Nanobody design against a GIY-YIG nuclease family protein from Actinomycetes

Target sequence: MRVKVLQEGPLFKFSDWPNDLVPDIAIGVYTVWHGDMLLYAGMSGRELRPEQLEIQPGQPRKPQGLWTRLRAHASGRRSGDQFNVYICDRLVIPTLTPEQQADLGRGHLSLDQLTRDYIRKHLGYRFLTCTSASKAREIESVVRAGGLRAGPPYLNPLRGPVLGLAVGLESDVVDVESPVMKPG

Starting nanobody, numbered sequentially rather than by an antibody scheme: QVQLVESGGGLVQAGGSLRLSCAASGRTSGPLAMGWFRQAPGKEREFVAVVNLVLDTTDYAHSVKGRFTISRDNAKNTVYLQMNSLKPEDTAVYYCAVLTLEPGGTIYYYWGQGTQVTVSS

The predicted pose of the binder on its target:
Amino acid sequence: MRVKVLQEGPLFKFSDWPNDLVPDIAIGVYTVWHGDMLLYAGMSGRELRPEQLEIQPGQPRKPQGLWTRLRAHASGRRSGDQFNVYICDRLVIPTLTPEQQADLGRGHLSLDQLTRDYIRKHLGYRFLTCTSASKAREIESVVRAGGLRAGPPYLNPLRGPVLGLAVGLESDVVDVESPVMKPG
Amino acid sequence: QVQLVESGGGLVQAGGSLRLSCAASGRTSGPLAMGWFRQAPGKEREFVAVVNLVLDTTDYAHSVKGRFTISRDNAKNTVYLQMNSLKPEDTAVYYCAVLTLEPGGTIYYYWGQGTQVTVSS
């Protein structure tokens, strides 16, 4: 699966969730976008084995992997969903006026609802499926390090082309001289 | 780096009007909000008006509601403050501000140099 699908593939809107094109049980990688701005990248399905990816007649099935992850993001609920925490902390809360802050205290506004409204109104996603968690992790790592033309995702912790160099290692040789990370 | 250039300030009689402009240039790919603050001599800087690009709302300080209107020209990356029915208490230096999201999730505030508004009685 080509990493470019995560930037150049079909963009699906969270406002249209649920999405029948996302498999009920799948390992994969996804990207979240506000227009052309790459906000977030993630993977799901870490605990799935290859045999679990096959449809088996008569067996009860609950969604796992990409589907449940994207549903959680679409909900705007911050509990148990780091993406929703980032959206709320980095985008929603910093834009609140003092009156809106007072309305939160009065119970007239909900941070989860504001987060859900923003996600559904402004955000879309792209995804790809993988046959293994190790491949999905590899792809996610490339995207988070700035491997897409859009550069590294704004909300994920920063990663250089070599793990750990941006956080405390001595070498700058893996960083681009420009503030824009080139896509792979 | 975002650079903000304010214009449109000046001297005006009470009851008059002014329109402030703020042009943003440089890297503006992640604006979350654009707005205006003001600071009168001897006072702290106070909020005036904001365009919230996350919530798609506008909001105003109570003291200016109904008299001031904020608007934005997305194509020019410019925000405006139309100030009507001006009062001497509106006299202040008016600052444009932009709140941005930067890579790594850092939130930055950028400020203009300010433009003087003086309302005479």
């Amino acid at each position: 699966m080509r990493v470019k699908v995560l930037q150049e593939g079909p963009l699906f809107k969270f406002s249209d969730w649920p999405n029948d094109l996302v498999p009920d049980i799948a390992i994969g990688v996804y990207t979240v976008w506000h227009g052309d701005m790459l906000l977030y990248a993630g993977m799901s399905g870490r605990e799935l084995r290859p045999e679990q990816l096959e449809i088996q007649p008569g067996q009860p099935r609950k969604p796992q992997g990409l589907w449940t992850r994207l549903r959680a993001h679409a909900s705007g609920r911050r509990s148990g969903d780091q993406f929703n925490v980032y959206i709320c902390d980095r985008l929603v809360i910093p834009t609140l006026t003092p009156e809106q802050q007072a309305d939160l205290g009065r119970g007239h506004l909900s941070l989860d609802q504001l987060t859900r409204d923003y996600i559904r109104k402004h955000l879309g996603y792209r995804f790809l499926t993988c046959t293994s968690a190790s491949k999905a992790r590899e792809i996610e790592s490339v995207v988070r390090a700035g491997g897409l033309r859009a550069g590294p995702p704004y909300l994920n912790p920063l990663r250089g082309p070599v793990l750990g160099l941006a956080v405390g290692l001595e070498s700058d040789v893996v960083d681009v001289e420009s503030p824009v990370m080139k896509p792979g | 780096q975002v650079q903000l250039v304010e214009s449109g300030g000046g001297l005006v009689q009470a009851g008059g009007s002014l329109r402030l402009s703020c042009a943003a240039s440089g890297r503006t790919s992640g604006p979350l909000a654009m707005g205006w603050f003001r600071q009168a001599p001897g006072k702290e800087r106070e909020f005036v008006a904001v365009v919230n690009l996350v919530l798609d709302t506008t909001d105003y300080a109570h003291s200016v509601k109904g008299r001031f209107t904020i608007s934005r020209d997305n194509a020019k990356n410019t925000v405006y403050l139309q100030m009507n029915s001006l009062k001497p208490e509106d006299t202040a230096v008016y600052y444009c501000a932009v709140l941005t999201l930067e890579p790594g999730g850092t939130i930055y505030y950028y400020w203009g140099q300010g433009t003087q508004v003086t309302v005479s009685s």

All structures and effects on binding are computed estimates, and none has been tested by experiment.

Candidate 1. The I107V mutation boosts predicted affinity for the target. This CDR3 side chain rests against target Arg90 and Pro94 both before and after losing a methyl group. The smaller branched residue may fit more comfortably, though the contacts do not show why. Val107 enters the template, the best design so far.

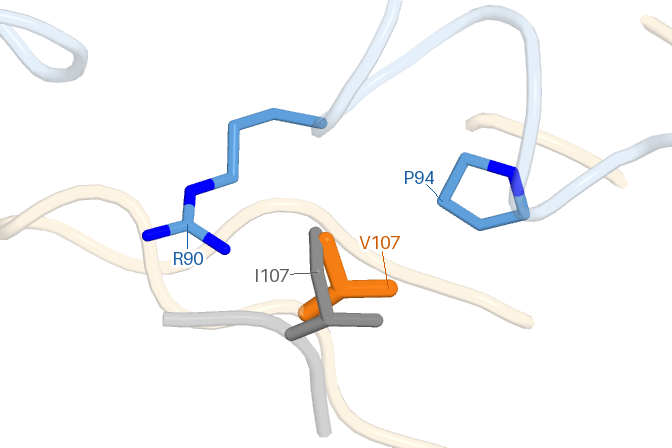
I107V beside target Arg90 and Pro94, with the old side chain gray, the new one orange and target residues blue. Each close-up shows one of several predicted models, with close polar atoms joined by dashes; the text follows the consensus of the predictions, so the two can differ.

Candidate 2. The L55F change is predicted to hurt binding. In CDR2, Leu55 lies against target Leu114, while Phe55 also reaches Val92 and Tyr118. New backbone hydrogen bonds run from binder residues 55 and 54 to target Lys121 and His122. However, binder Asn52, Val54 and Leu101 lose their packing with target Thr95, Val92 and Leu91, respectively, suggesting that the ring makes room at its neighbors' expense. Leu55 stays.

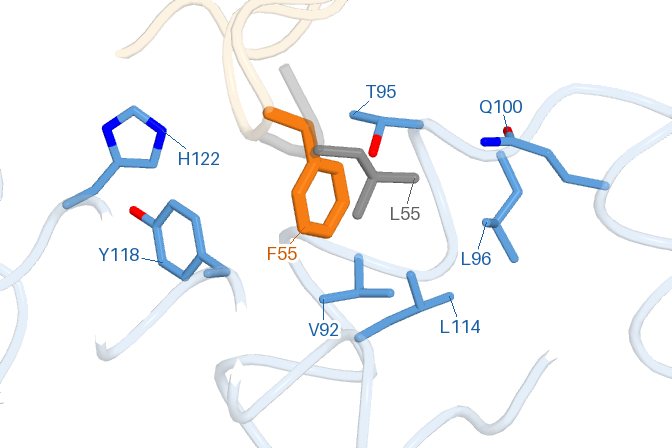
L55F among target residues including Val92, Leu114 and Tyr118.

Candidate 3. Relative to the template, S29H makes the modeled interaction neither stronger nor weaker. Ser29 in CDR1 hydrogen-bonds to target Tyr154, and histidine keeps such a bond while also leaning on that residue. The extra contact brings no evident benefit, and serine is retained.

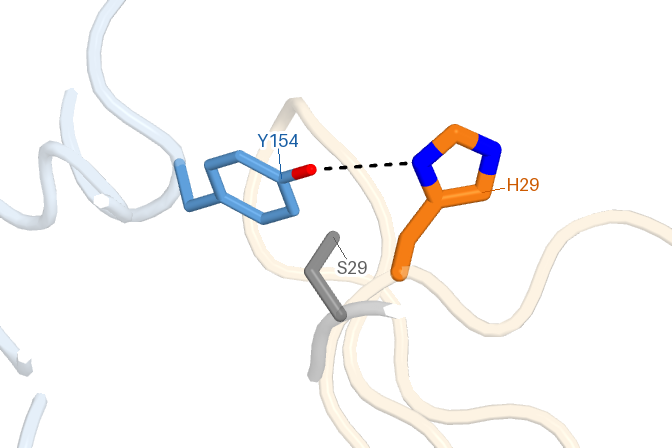
S29H next to target Tyr154.

Candidate 4. The L99R mutation severely compromises predicted affinity. Leu99 in CDR3 sits against target Pro94 and Thr95, whereas with arginine no binding arrangement can be modeled reliably. There are no new contacts to interpret, but a long, charged side chain plausibly suits this largely nonpolar spot poorly. The template is unchanged.

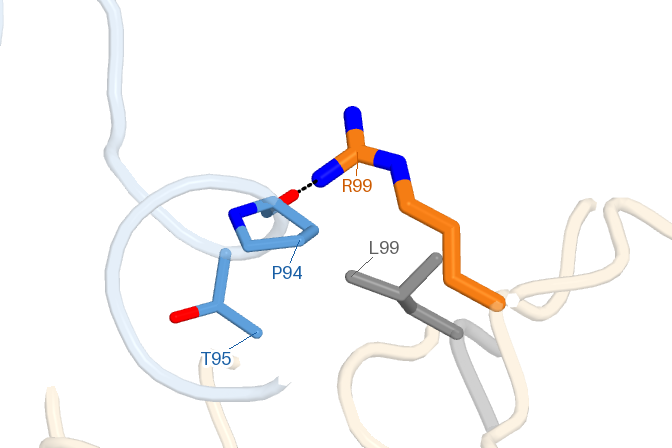
L99R with target Pro94 and Thr95.

Candidate 5. The L55V change is expected to hurt binding badly. Valine only grazes target Leu114, which leucine contacts properly, and binder Val107 comes away from target Arg90. With phenylalanine also unfavorable, the site seems to need leucine's reach and shape as well as its hydrophobicity. Leucine is kept.

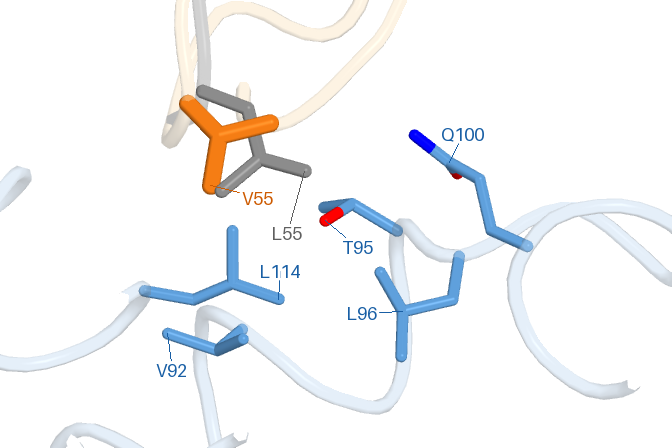
L55V facing target Leu114, with Val92, Thr95 and Leu96 nearby.

Candidate 6. Relative to the template, L99I strengthens the computed interaction. Isoleucine keeps the contact with target Pro94 and gives up the one with Thr95, so added contact cannot explain the gain. Unlike arginine, it preserves a compact nonpolar side chain, and its branching near the backbone might help seat CDR3. Ile99 joins Val107 in the template.

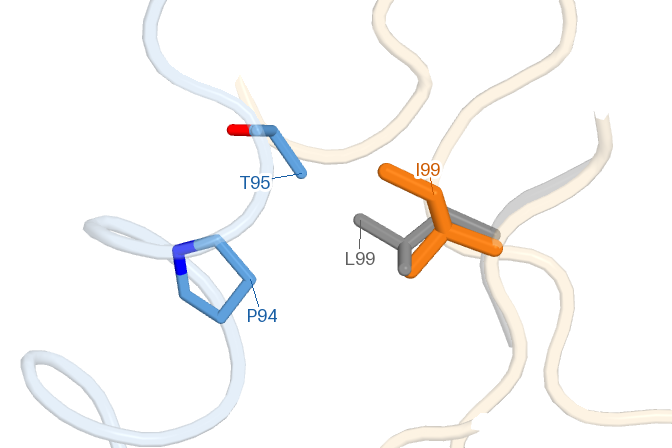
L99I beside target Pro94 and Thr95.

Candidate 7. The paired L55F/G104L mutations sharply compromise predicted affinity. Phe55 again spreads from target Leu114 to Val92 and Tyr118, and in CDR3 Leu104 keeps glycine's backbone hydrogen bond with target Tyr154. Binder Val54 and Asp59 gain hydrogen bonds, but Asn52, Val54 and Asp56 lose packing with target Thr95, Val92 and Lys121, respectively. G104L may deepen the penalty seen with L55F alone, but it is not isolated and the template has since changed. Neither is adopted.

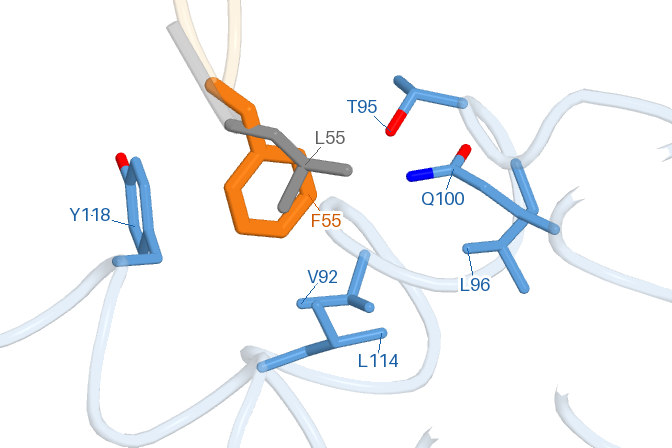
The L55F site of L55F/G104L, with target Val92, Leu114 and Tyr118.

Candidate 8. The G30L change is roughly neutral for predicted binding. Gly30 in CDR1 only skims target Met37, while leucine settles against both His34 and Met37. The nanobody shifts, losing the contact between its Phe47 and target Thr97 and the backbone hydrogen bond between its Gly104 and target Tyr154. Gains and losses may cancel, and the template stands.

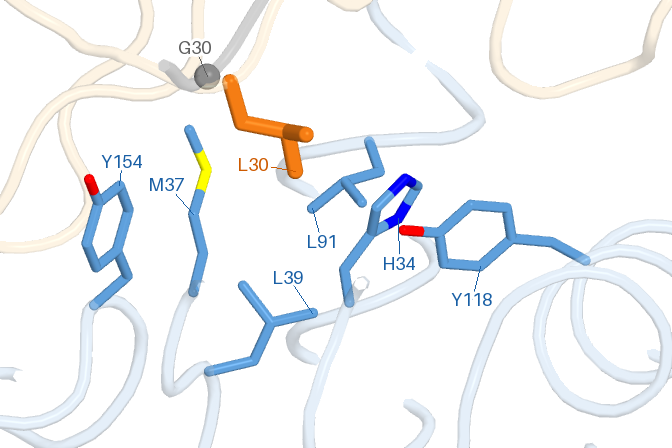
G30L near target His34, Met37 and Leu39.

Candidate 9. Relative to the template, G105E makes the modeled interaction much weaker. Gly105 in CDR3 hydrogen-bonds through its backbone to target Arg90 and to the backbone of Tyr154. Glutamate keeps both bonds, adds a salt bridge to Arg90 and touches target Leu155 and Pro157, so the contacts do not account for the loss. The loop may need glycine's backbone freedom, or partly burying a carboxylate may cost more than the salt bridge returns. Gly105 stays.

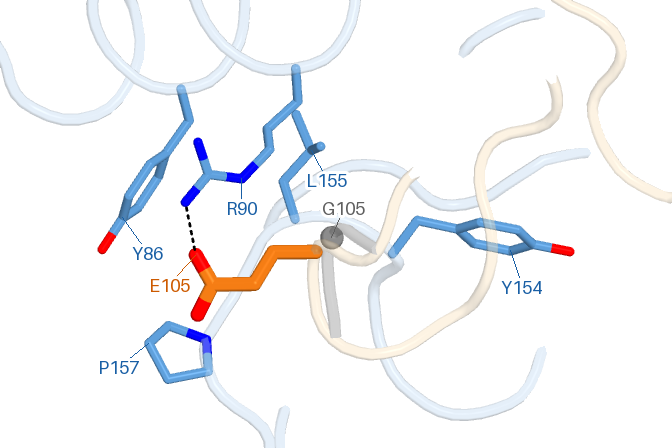
G105E with target Arg90, Tyr154, Leu155 and Pro157.

Candidate 10. The L101F mutation greatly compromises expected affinity. Both side chains at this CDR3 position meet target Leu91, Tyr154 and Leu155. With phenylalanine, however, binder Val107 loses target Arg90, and binder Asp59 approaches the like-charged target Glu99. The rigid ring probably unsettles the wider fit without finding any new partner. Leu101 is retained.

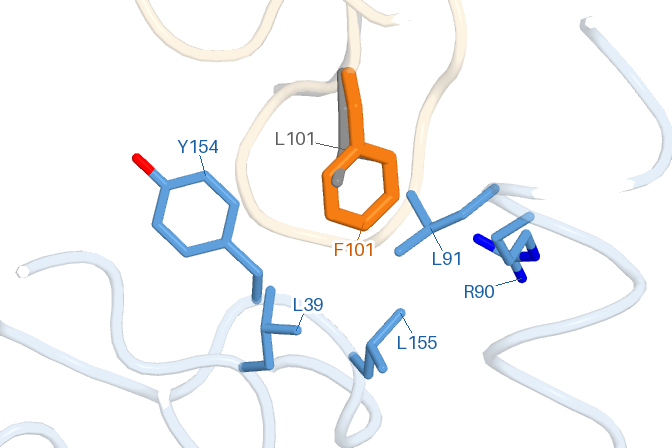
L101F near target Leu91, Tyr154 and Leu155, with the old binder superimposed on the new pose.

Candidate 11. The L55H change is predicted to hurt binding severely. The nanobody docks differently, and His55 lies against and hydrogen-bonds to target Arg90 instead of meeting Leu114. A polar ring appears to be a poor substitute at the original hydrophobic site, consistent with the narrow preference suggested by phenylalanine and valine. The template keeps leucine.

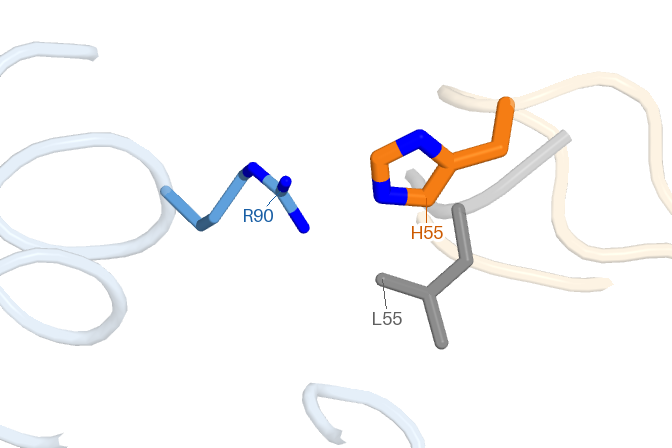
L55H with target Arg90, the old binder overlaid on the new pose.

Candidate 12. Relative to the template, T106I leaves the computed interaction about as strong. Threonine and isoleucine alike make only glancing contact with target Arg90, so added hydrophobicity at this CDR3 position seems to have little to act on. Thr106 remains.

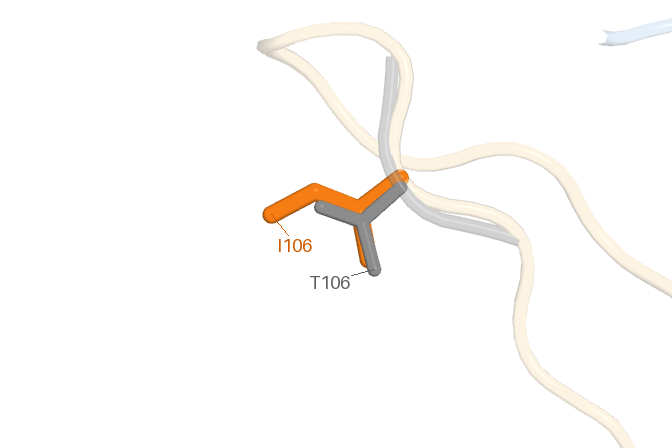
T106I, with no target residue close enough to be drawn.

Candidate 13. The D59V mutation compromises predicted affinity. Valine preserves this CDR2 position's contact with target Thr97, but binder Asp56 no longer packs against target His122. The cost may therefore be indirect, arising from a small adjustment of CDR2 in this template. Asp59 is kept.

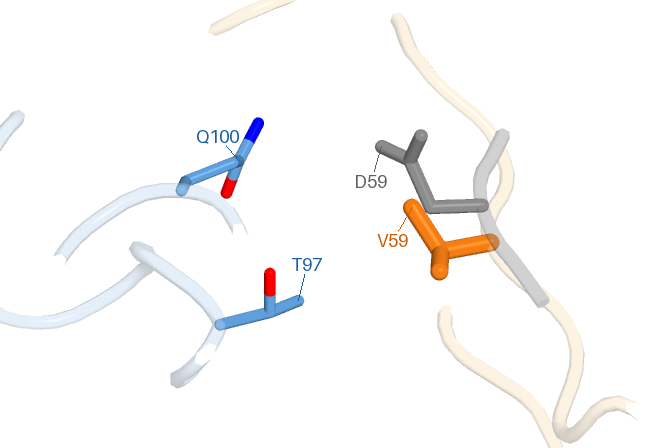
D59V beside target Thr97 and Gln100.

Candidate 14. The T28G/G30L change helps predicted binding. In CDR1, Thr28 has no stable partner, whereas Gly28 makes a backbone hydrogen bond to target Tyr154. Leu30 again replaces a faint touch on target Met37 with packing against His34 and Met37. The nanobody shifts, its Phe47 and Asp59 leave target Thr97, and its Gly104 loses the bond to Tyr154. Since G30L alone is neutral on the same template, T28G makes the difference here, perhaps by letting the loop bend to replace that bond. Whether it would help without Leu30 is unknown. Both mutations enter the template.

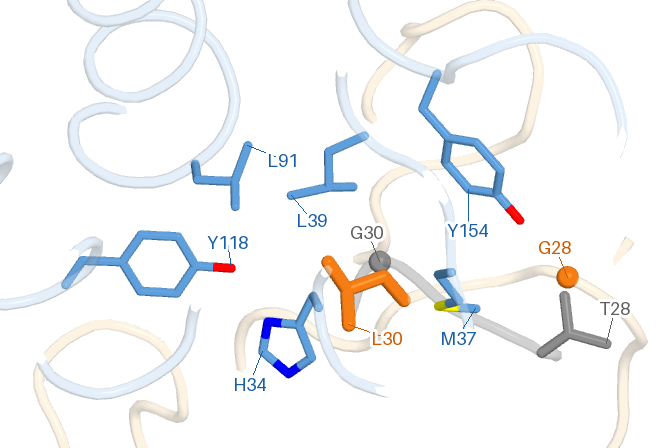
T28G/G30L with target His34, Met37 and Tyr154, the old binder superimposed on the new pose.

Candidate 15. Relative to the template, D59I makes the modeled interaction neither stronger nor weaker. Asp59 now has no lasting target contact, and isoleucine only brushes target Thr97 as the nanobody shifts. The contrast with D59V may reflect this position's withdrawal from the interface rather than a preference for isoleucine. Aspartate stays.

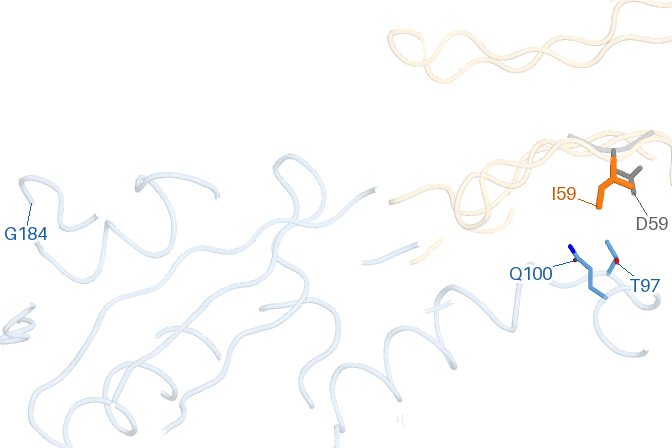
D59I near target Thr97 and Gln100.

Candidate 16. The Y109L mutation is expected to spare affinity. Tyr109 in CDR3 has only marginal contact with target Pro94, and leucine has no consistent partner at all. The ring apparently contributes little to the interface, and the template is left as it is.

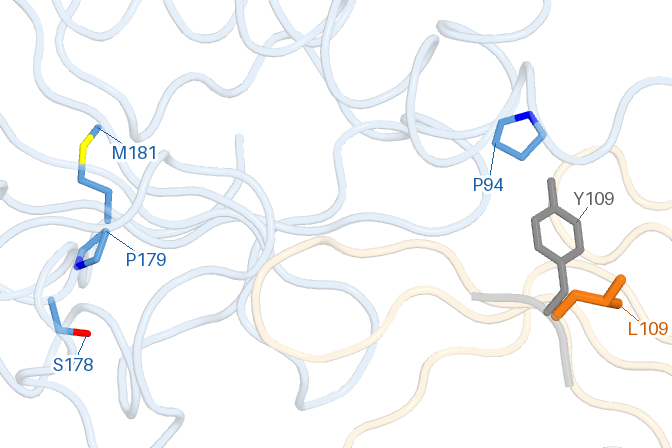
Y109L with target Pro94, Ser178, Pro179 and Met181.

The best design overall is candidate 14, carrying T28G/G30L/L99I/I107V. It is predicted to bind far better than the starting nanobody, and its interface is modeled with confidence.

Final sequence: QVQLVESGGGLVQAGGSLRLSCAASGRGSLPLAMGWFRQAPGKEREFVAVVNLVLDTTDYAHSVKGRFTISRDNAKNTVYLQMNSLKPEDTAVYYCAVITLEPGGTVYYYWGQGTQVTVSS

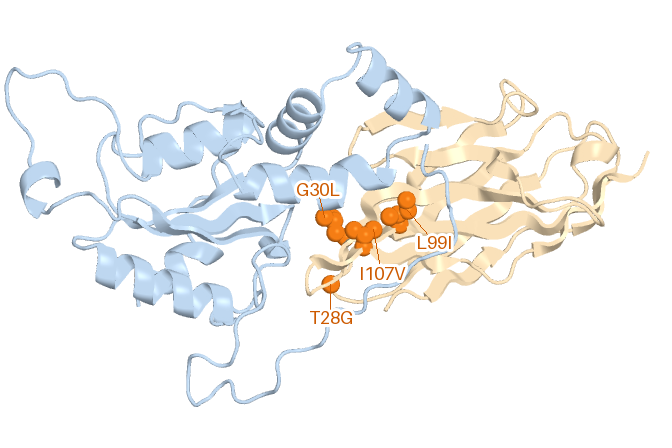
The final complex, with the target pale blue, the binder pale orange and side chains that differ from the start as orange spheres.

The predictions favor closely fitted aliphatic side chains over this target's largely helical site. Binder Leu32, Val54 and Leu101 cover target Leu91, with Val54 also reaching Val92, Thr95 and Tyr118, and Leu101 reaching Tyr154 and Leu155. Binder Leu55 meets target Leu114, and Val107 meets Arg90 and Pro94. Isoleucine is preferred at binder position 99, although it has no clear contact in the final model. Leu30 covers target His34 and Met37, with a benefit seen only alongside Gly28.

Polar contacts complete the modeled interface. The backbones of binder Gly28 and Gly105 bond to target Tyr154, against which binder Pro103 rests, and Gly105 also bonds to target Arg90. Binder Asn52 hydrogen-bonds to target Thr95, and binder Asp56 engages target Lys121 and His122, though neither side chain is tested by mutation.

The models argue against rings at binder positions 55 and 101, a shorter side chain at 55, arginine at 99 and glutamate at 105. The substitutions tried at 29, 106 and 109 matter little, as does isoleucine at 59 once that position has left the interface. An added contact or salt bridge is no assurance of better predicted binding, especially when it displaces existing packing.